User: The target is a helix-turn-helix domain-containing protein from Enterobacteriaceae.

Target sequence: MDWIESDLSRRMTSAEVGQRAGYTRWHLQRLFKQVTGYTLVGYIRGRRMTVASELLRNSSLSIFDIHIQVGYDYGATFCYAFKQYFGMSASAFRNSNSDFSSKLIPPLR

Starting nanobody, numbered sequentially: QVQLVESGGGSVQAGGSLRLSCAASGVTSGILIMGWFRQAPGKQREFVAAIVVARGGTYYADSVKGRFTITRDNAKNTMYLQMDSLKPEDTAVYYCNAARISRTFRLEDYWGQGTQVTVSS

Folding the sequences together gives this model.
């Protein structure tokens, strides 16, 4: 990504920059969605939340440790994202037996 | 962290065939998509073909559809591009690309060094 942006910004018009950067990202996202049914961003978010939910119920890891393991830089961002995704806090999720199987995304095989 | 090495480039007459390989090594778990891009002199890099590793779904640029076939050997972590009915317009440096998700779910992008394909009229 860095080499593409560096070369493009040195040699391209604004239209060419937008086209090249958008073209590469657009093709990857389009292919991934067509084949898997998920946008790439949606898949990553769903995988983060799925693994977090598994850790909450199947381990004694703190919510602090969990947010790090699933790739969030800040615990507050994780907690907000988790609540938006599941409709309850990570703490409440850990202490409940509610079934959220329909929201879980397994690893692609 | 992932290294991609292309091979199989070379010179061929129009109408001929070549097979490119891209071997992935290093931390290859989590590769989601592999693909081929090409760049001819004085032109922008363009998409050629891609494959979703988990399900084997493929996608081709219109200019190569029906002539090129992308496949992957999961056991060898190697992707192939079979190029048939080659045209002078296919002359370019071909680059292997991989999109990987890390163990902490961060997207990483890797490129090979490229292999030259030259098609003489």
């Amino acid at each position: 990504m860095d080499w593409i942006e560096s070369d493009l910004s040195r040699r391209m018009t604004s239209a060419e920059v937008g086209q090249r950067a958008g073209y590469t990202r657009w093709h990857l996202q389009r292919l991934f969605k067509q084949v898997t049914g998920y946008t790439l961003v949606g898949y990553i978010r769903g995988r983060r939340m799925t693994v977090a939910s598994e850790l909450l119920r199947n381990s004694s890891l703190s919510i602090f440790d969990i947010h790090i393991q699933v790739g969030y830089d800040y615990g507050a961002t994780f907690c907000y994202a988790f609540k938006q995704y599941f409709g309850m806090s990570a703490s409440a999720f850990r202490n409940s037996n509610s079934d959220f199987s329909s929201k879980l995304i397994p690893p692609l095989r | 962290q992932v290294q991609l090495v292309e091979s199989g480039g070379g010179s061929v007459q129009a109408g001929g065939s070549l097979r490119l390989s891209c071997a992935a090594s290093g931390v290859t778990s989590g590769i989601l998509i592999m693909g081929w891009f090409r760049q001819a002199p004085g032109k922008q890099r363009e998409f050629v073909a891609a494959i979703v590793v988990a399900r084997g779904g493929t996608y081709y640029a219109d200019s190569v559809k029906g002539r090129f076939t992308i496949t992957r050997d999961n056991a060898k972590n190697t992707m192939y591009l079979q190029m048939d009915s080659l045209k002078p317009e296919d002359t370019a440096v071909y680059y292997c690309n991989a999109a990987r998700i890390s163990r902490t779910f961060r997207l990483e992008d890797y490129w090979g060094q490229g292999t030259q394909v030259t098609v003489s009229s």

Reply: All structures and binding effects here are predictions rather than measurements, and may be mistaken.

User: What does T58→N do in the nanobody's CDR2, where the threonine only grazes target L31?

Reply: Affinity is expected to stay about the same. Asparagine grazes L31 too, suggesting that this position contributes little. The starting design remains the parent sequence.

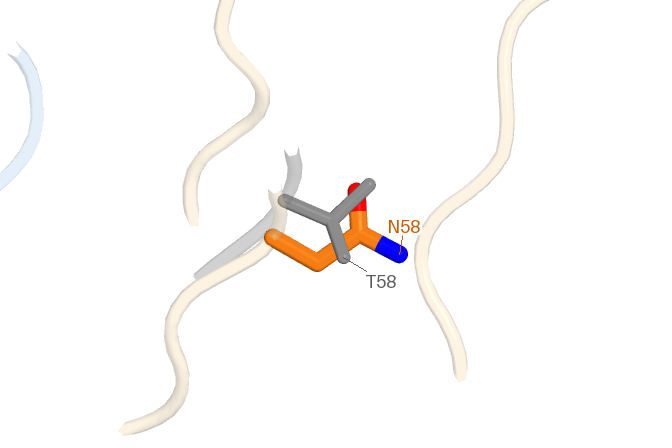
T58→N, with the old side chain gray and the new one orange; target residues, blue in these close-ups, are too distant to appear. Throughout, dashed lines are the polar contacts of just the one model drawn; some don't hold up in repeat predictions, and the text doesn't count them.

User: What about R106→H + L107→N in CDR3? R106 forms a salt bridge with target D73 and a hydrogen bond to the G71 backbone, though it lies near the like-charged R48. L107 rests on target L40.

Reply: This variant is expected to reduce affinity and is dropped. It yields no reliable binding pose. Losing either the positive charge or the hydrophobic contact could be responsible.

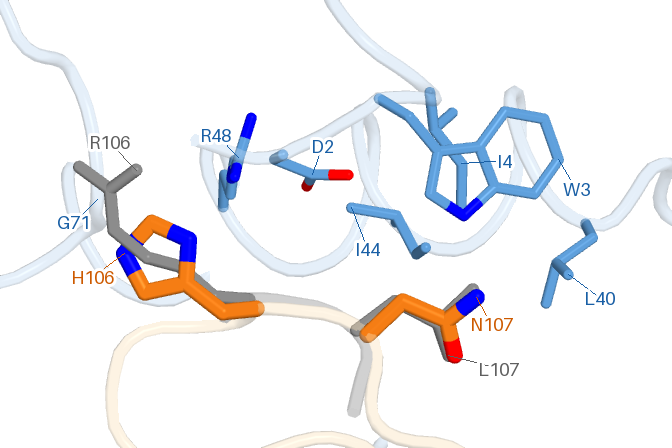
R106→H + L107→N, with target residues including L40, R48 and G71.

User: In CDR2, A54 lies against target L108 and R109. How does A54→V fare?

Reply: No real shift in affinity is expected, so the parent sequence stays. Valine meets the same two loop residues, and its extra bulk apparently adds little.

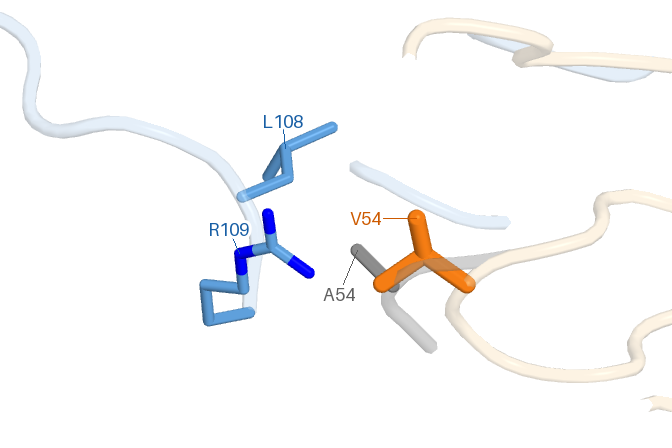
A54→V beside target L108 and R109.

User: And I33→V in CDR1, where isoleucine contacts target L28 and F32?

Reply: Expected affinity is essentially unchanged, and isoleucine is retained. Valine loses target L28 but keeps F32, which seems to be enough hydrophobic contact here.

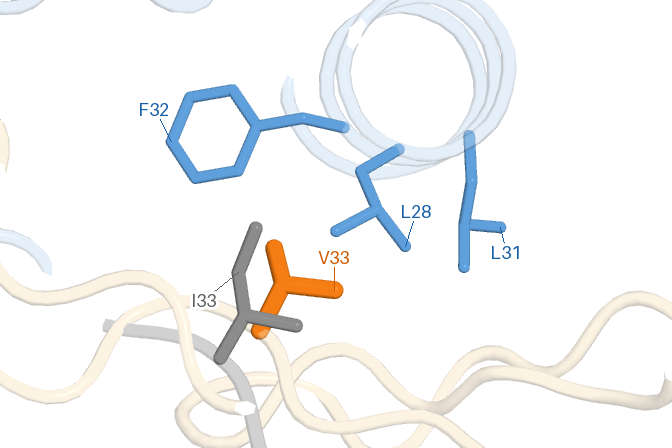
I33→V with target L28, L31 and F32.

User: A99 in CDR3 has no consistent contact with the target. What happens with A99→L?

Reply: It is expected to enhance affinity, and this variant becomes the parent sequence. Leucine just reaches target R25 and L40, perhaps filling space that alanine left empty. The nanobody's R106 also no longer sits close to target R48, which may ease repulsion.

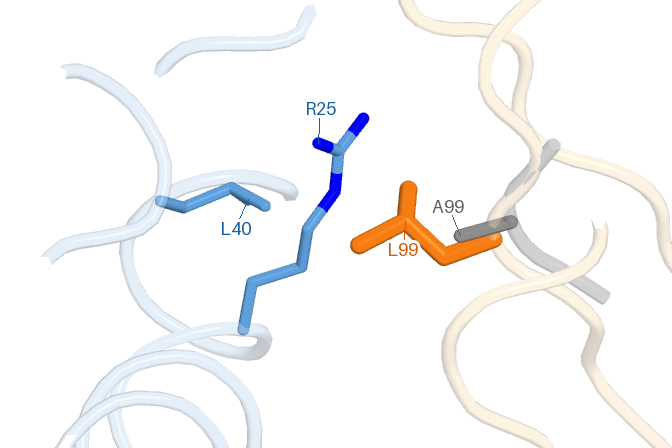
A99→L with target R25 and L40.

User: How about I101→W + D109→Y in CDR3? I101 packs against target I44, and D109 has a salt bridge with target R25.

Reply: The pair is expected to reduce affinity sharply and is discarded. Tryptophan spreads over target Y43, I44 and R47, and tyrosine meets target M12, but the salt bridge disappears and the nanobody's F105 loses target R47. The lost charge pair or crowding by the large rings may outweigh the new contacts.

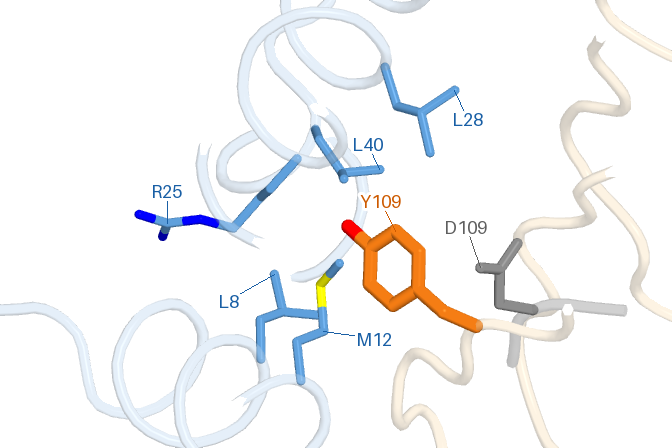
D109→Y, with target residues including M12 and R25.

User: Back at I33, which sits on target L28 and F32, what does I33→S do?

Reply: Serine is expected to reduce affinity, so isoleucine stays. It merely brushes target L28. The nanobody's V52 and Y59 lose target L31 and H27 respectively, although its W111 gains target T24. Since valine is tolerated, this patch probably needs a hydrophobic side chain that reaches target F32.

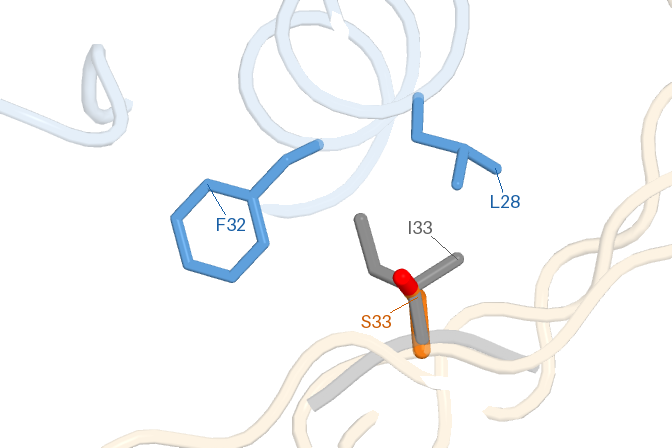
I33→S with target L28 and F32.

User: And A54→S? In the current parent sequence, the alanine contacts target L108.

Reply: Affinity is expected to hold steady, and the change is not adopted. Serine leans on target R109 instead. With alanine, valine and serine all comparable, this position appears to accept small side chains regardless of polarity.

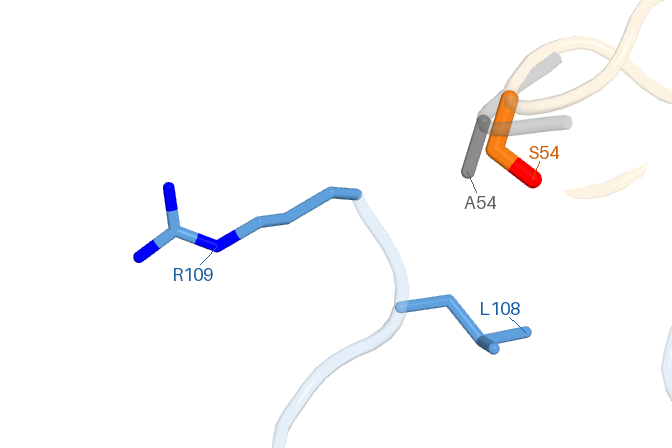
A54→S beside target L108 and R109.

User: T104 in CDR3 lightly touches target R48, Q69, V70 and G71. What comes of T104→D?

Reply: This change is expected to reduce affinity and is left behind. Aspartate still skims Q69, V70 and G71, but no longer R48. Such faint contacts explain little, though placing a charge here without a partner may be costly.

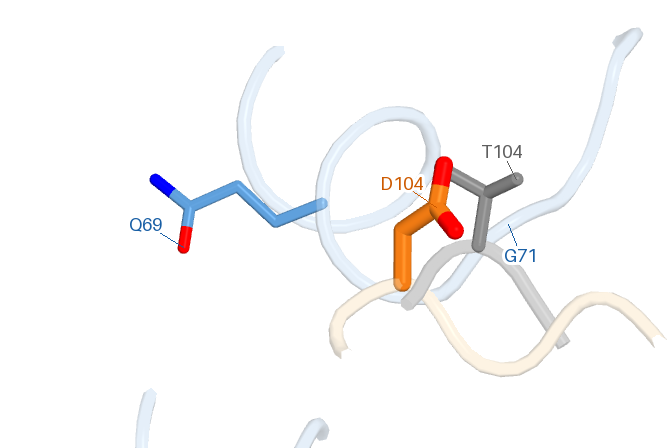
T104→D near target Q69 and G71.

User: What about T104→V + R106→P? The threonine has those same light contacts, and the arginine pairs with target D73.

Reply: Together they are expected to reduce affinity greatly, so neither is kept. No dependable pose emerges. Proline cannot form the salt bridge and may distort CDR3, while valine lacks threonine's hydroxyl, but their effects cannot be separated.

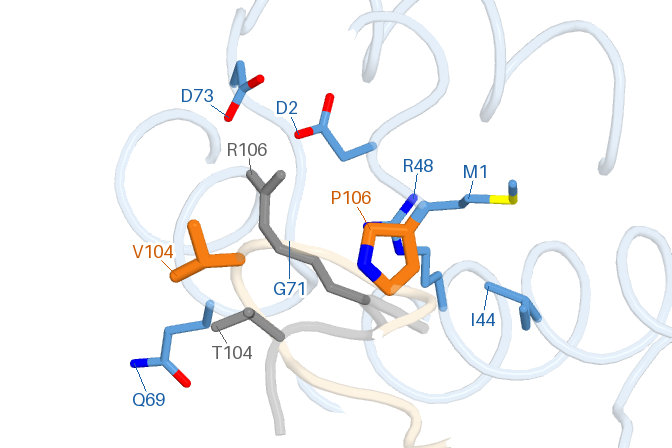
T104→V + R106→P, with target residues including Q69, G71 and D73.

User: How does L32→F + F105→Y fare? L32 in CDR1 contacts target F32. F105 in CDR3 nestles among target R47, R48, V51 and V70, with a backbone hydrogen bond to R48.

Reply: The combination is expected to reduce affinity, and the parent sequence stands. The new phenylalanine adds target L40, and the nanobody's I101 and L107 gain target Y43 and I4 respectively. Tyrosine adds a hydrogen bond to target R47 but loses V70. Its hydroxyl may suit this hydrophobic pocket poorly, though the change at 32 could also be the cause.

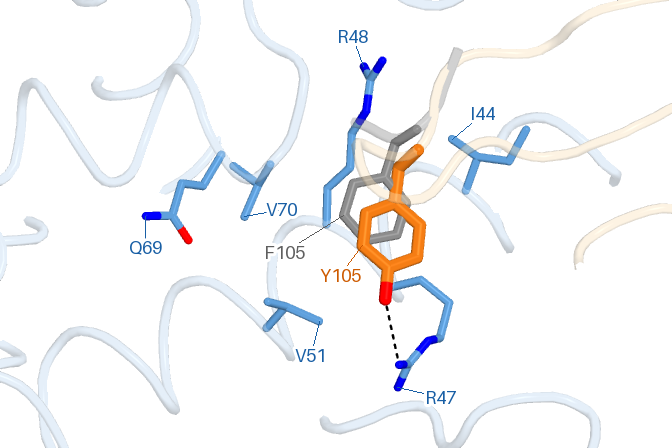
F105→Y, with target residues including R47, V51 and V70.

User: What if the only change is F105→E, replacing the ring that sits among target R47, R48, V51 and V70?

Reply: It is expected to reduce affinity severely and is rejected. The model finds no convincing pose. Two nearby arginines might seem to invite glutamate, but the pocket probably depends on nonpolar contact with the valines and the arginines' carbon chains.

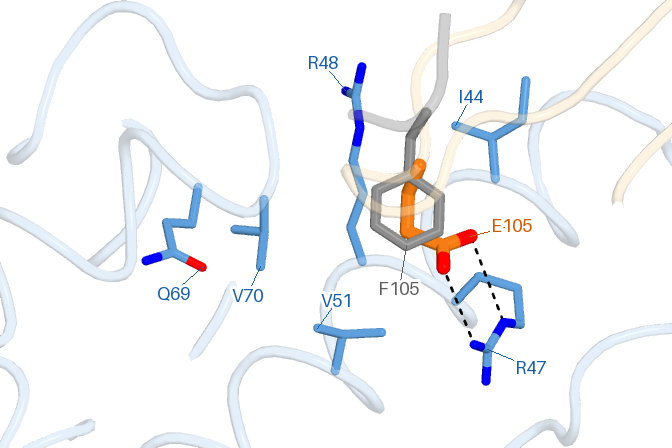
F105→E, with target residues including R47, R48, V51 and V70.

User: And Y59→F + R103→V? Y59 in CDR2 lies on target H27 and L31, while R103 in CDR3 only brushes target Q69.

Reply: Little difference in affinity is expected, so the parent sequence is unchanged. Phenylalanine keeps target L31 but loses H27, valine still brushes target Q69, and the nanobody's W111 gains target T24. Neither the hydroxyl at 59 nor the charge at 103 seems essential.

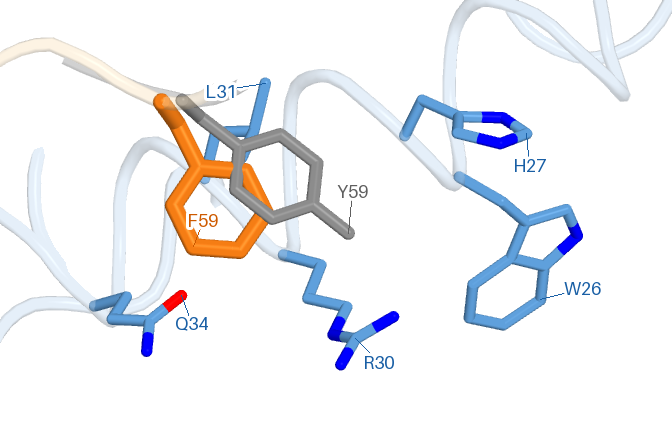
Y59→F, with target residues including H27 and L31.

User: What does F105→L do, given the ring's contacts with target R47, R48, V51 and V70?

Reply: Leucine is expected to enhance affinity and joins the parent sequence. It keeps all four contacts and the backbone hydrogen bond to R48. The nanobody's L32 now packs against target Y43, and its R106 against target G71. A smaller hydrophobic side chain may let the neighboring loops settle more snugly.

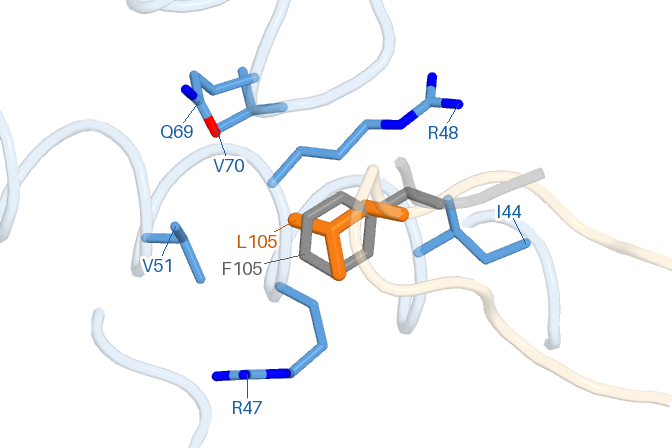
F105→L, with target residues including R47, R48, V51 and V70.

User: With leucine now contacting those four target residues, what about L105→S?

Reply: That is expected to reduce affinity substantially, so leucine remains. No trustworthy pose is found. Serine is probably too short and polar to fill the pocket, consistent with the need for nonpolar contact suggested by glutamate.

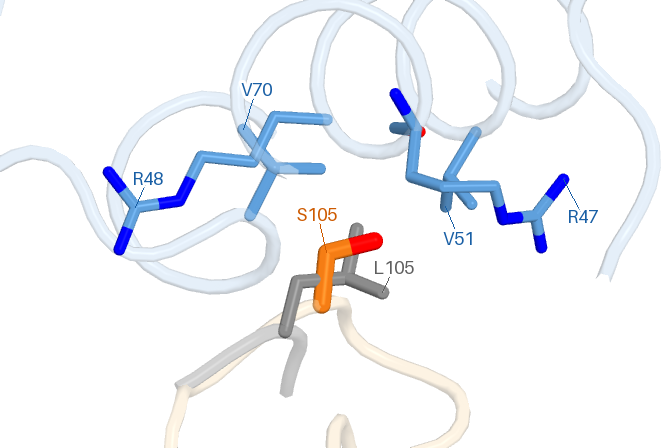
L105→S with target R47, R48, V51 and V70.

User: How about Y59→L + L107→P? Here Y59 contacts target H27, R30 and L31 and hydrogen-bonds to R30, while L107 rests on target L40 and I44.

Reply: This pair is expected to enhance affinity, and both changes are carried forward. Leucine at 59 keeps target H27 and L31 but gives up R30. Proline keeps target I44 and trades L40 for I4 and E5, near the target's N-terminus. It may also stiffen CDR3 in a favorable shape, although neither change can be credited alone.

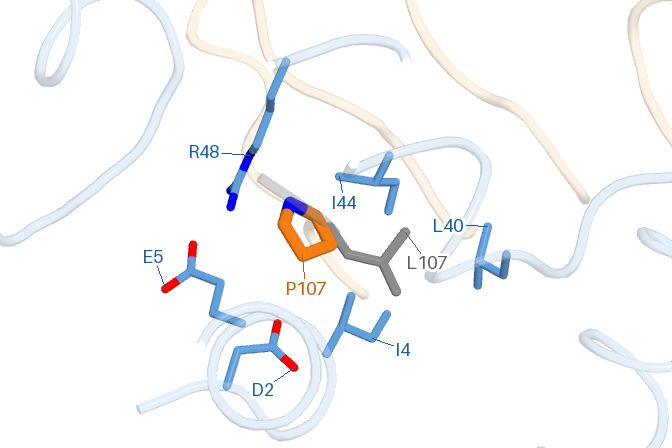
L107→P, with target residues including I4, E5 and I44.

User: And R55→L + I101→L? R55 in CDR2 lies against target V35, and I101 against target I44.

Reply: The variant is expected to enhance affinity and becomes the parent sequence. Each leucine keeps its predecessor's partner, while the nanobody's T104 packs against target Q69 and its W111 gains target T24. Leucine may suit nonpolar V35 better than arginine does, or the change at 101 may adjust how CDR3 sits. The contacts do not settle which.

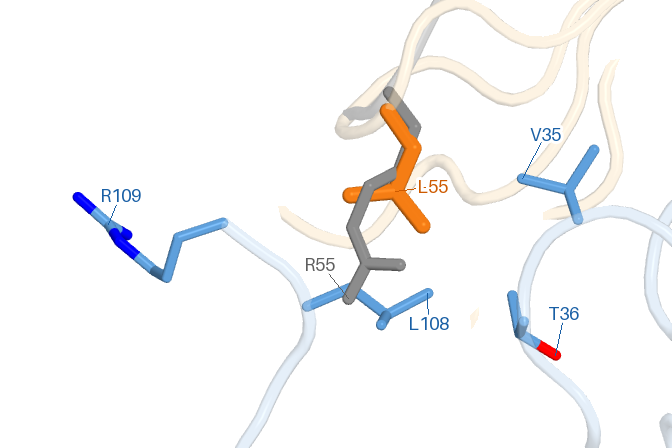
R55→L, with target residues including V35, L108 and R109.

User: Which design comes out best overall?

Reply: That last variant does, carrying R55→L + Y59→L + A99→L + I101→L + F105→L + L107→P. It is expected to enhance affinity greatly over the starting nanobody, and its interface is modelled with confidence.

Final sequence: QVQLVESGGGSVQAGGSLRLSCAASGVTSGILIMGWFRQAPGKQREFVAAIVVALGGTLYADSVKGRFTITRDNAKNTMYLQMDSLKPEDTAVYYCNALRLSRTLRPEDYWGQGTQVTVSS

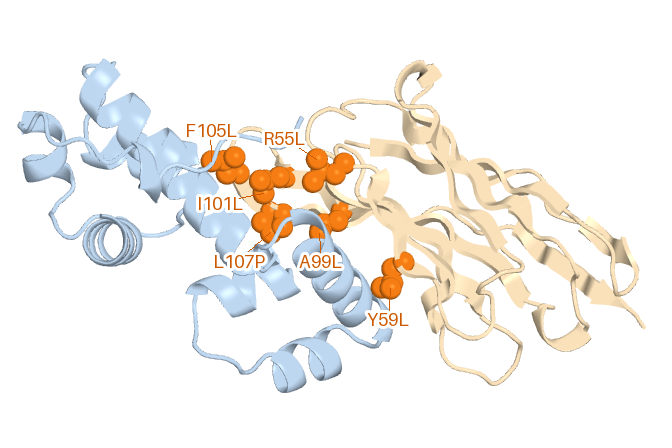
The final complex, with the target pale blue, the nanobody pale orange and side chains that differ from the start as orange spheres.

User: What does this target want from a binder?

Reply: The predictions favor medium-sized hydrophobic side chains against its helices. The clearest case is nanobody position 105, where leucine fits among target R48, V51 and V70 and is preferred to phenylalanine. Leucine at 99 is favored near target L40, and position 33 needs isoleucine or valine against target F32. L55, L59, L101 and P107 extend the nonpolar contact to target V35, L31, I44 and I4, though they are supported only in pairs.

The predictions also favor keeping R106, which in the final model forms salt bridges with target E5 and D73, and T104, whose backbone hydrogen-bonds to target G71. Nanobody positions 54 and 58 appear tolerant. They argue against glutamate or serine at 105, serine at 33 and aspartate at 104 and, less certainly because the changes come together, against replacing R106 or introducing larger aromatic side chains at 32, 101, 105 and 109.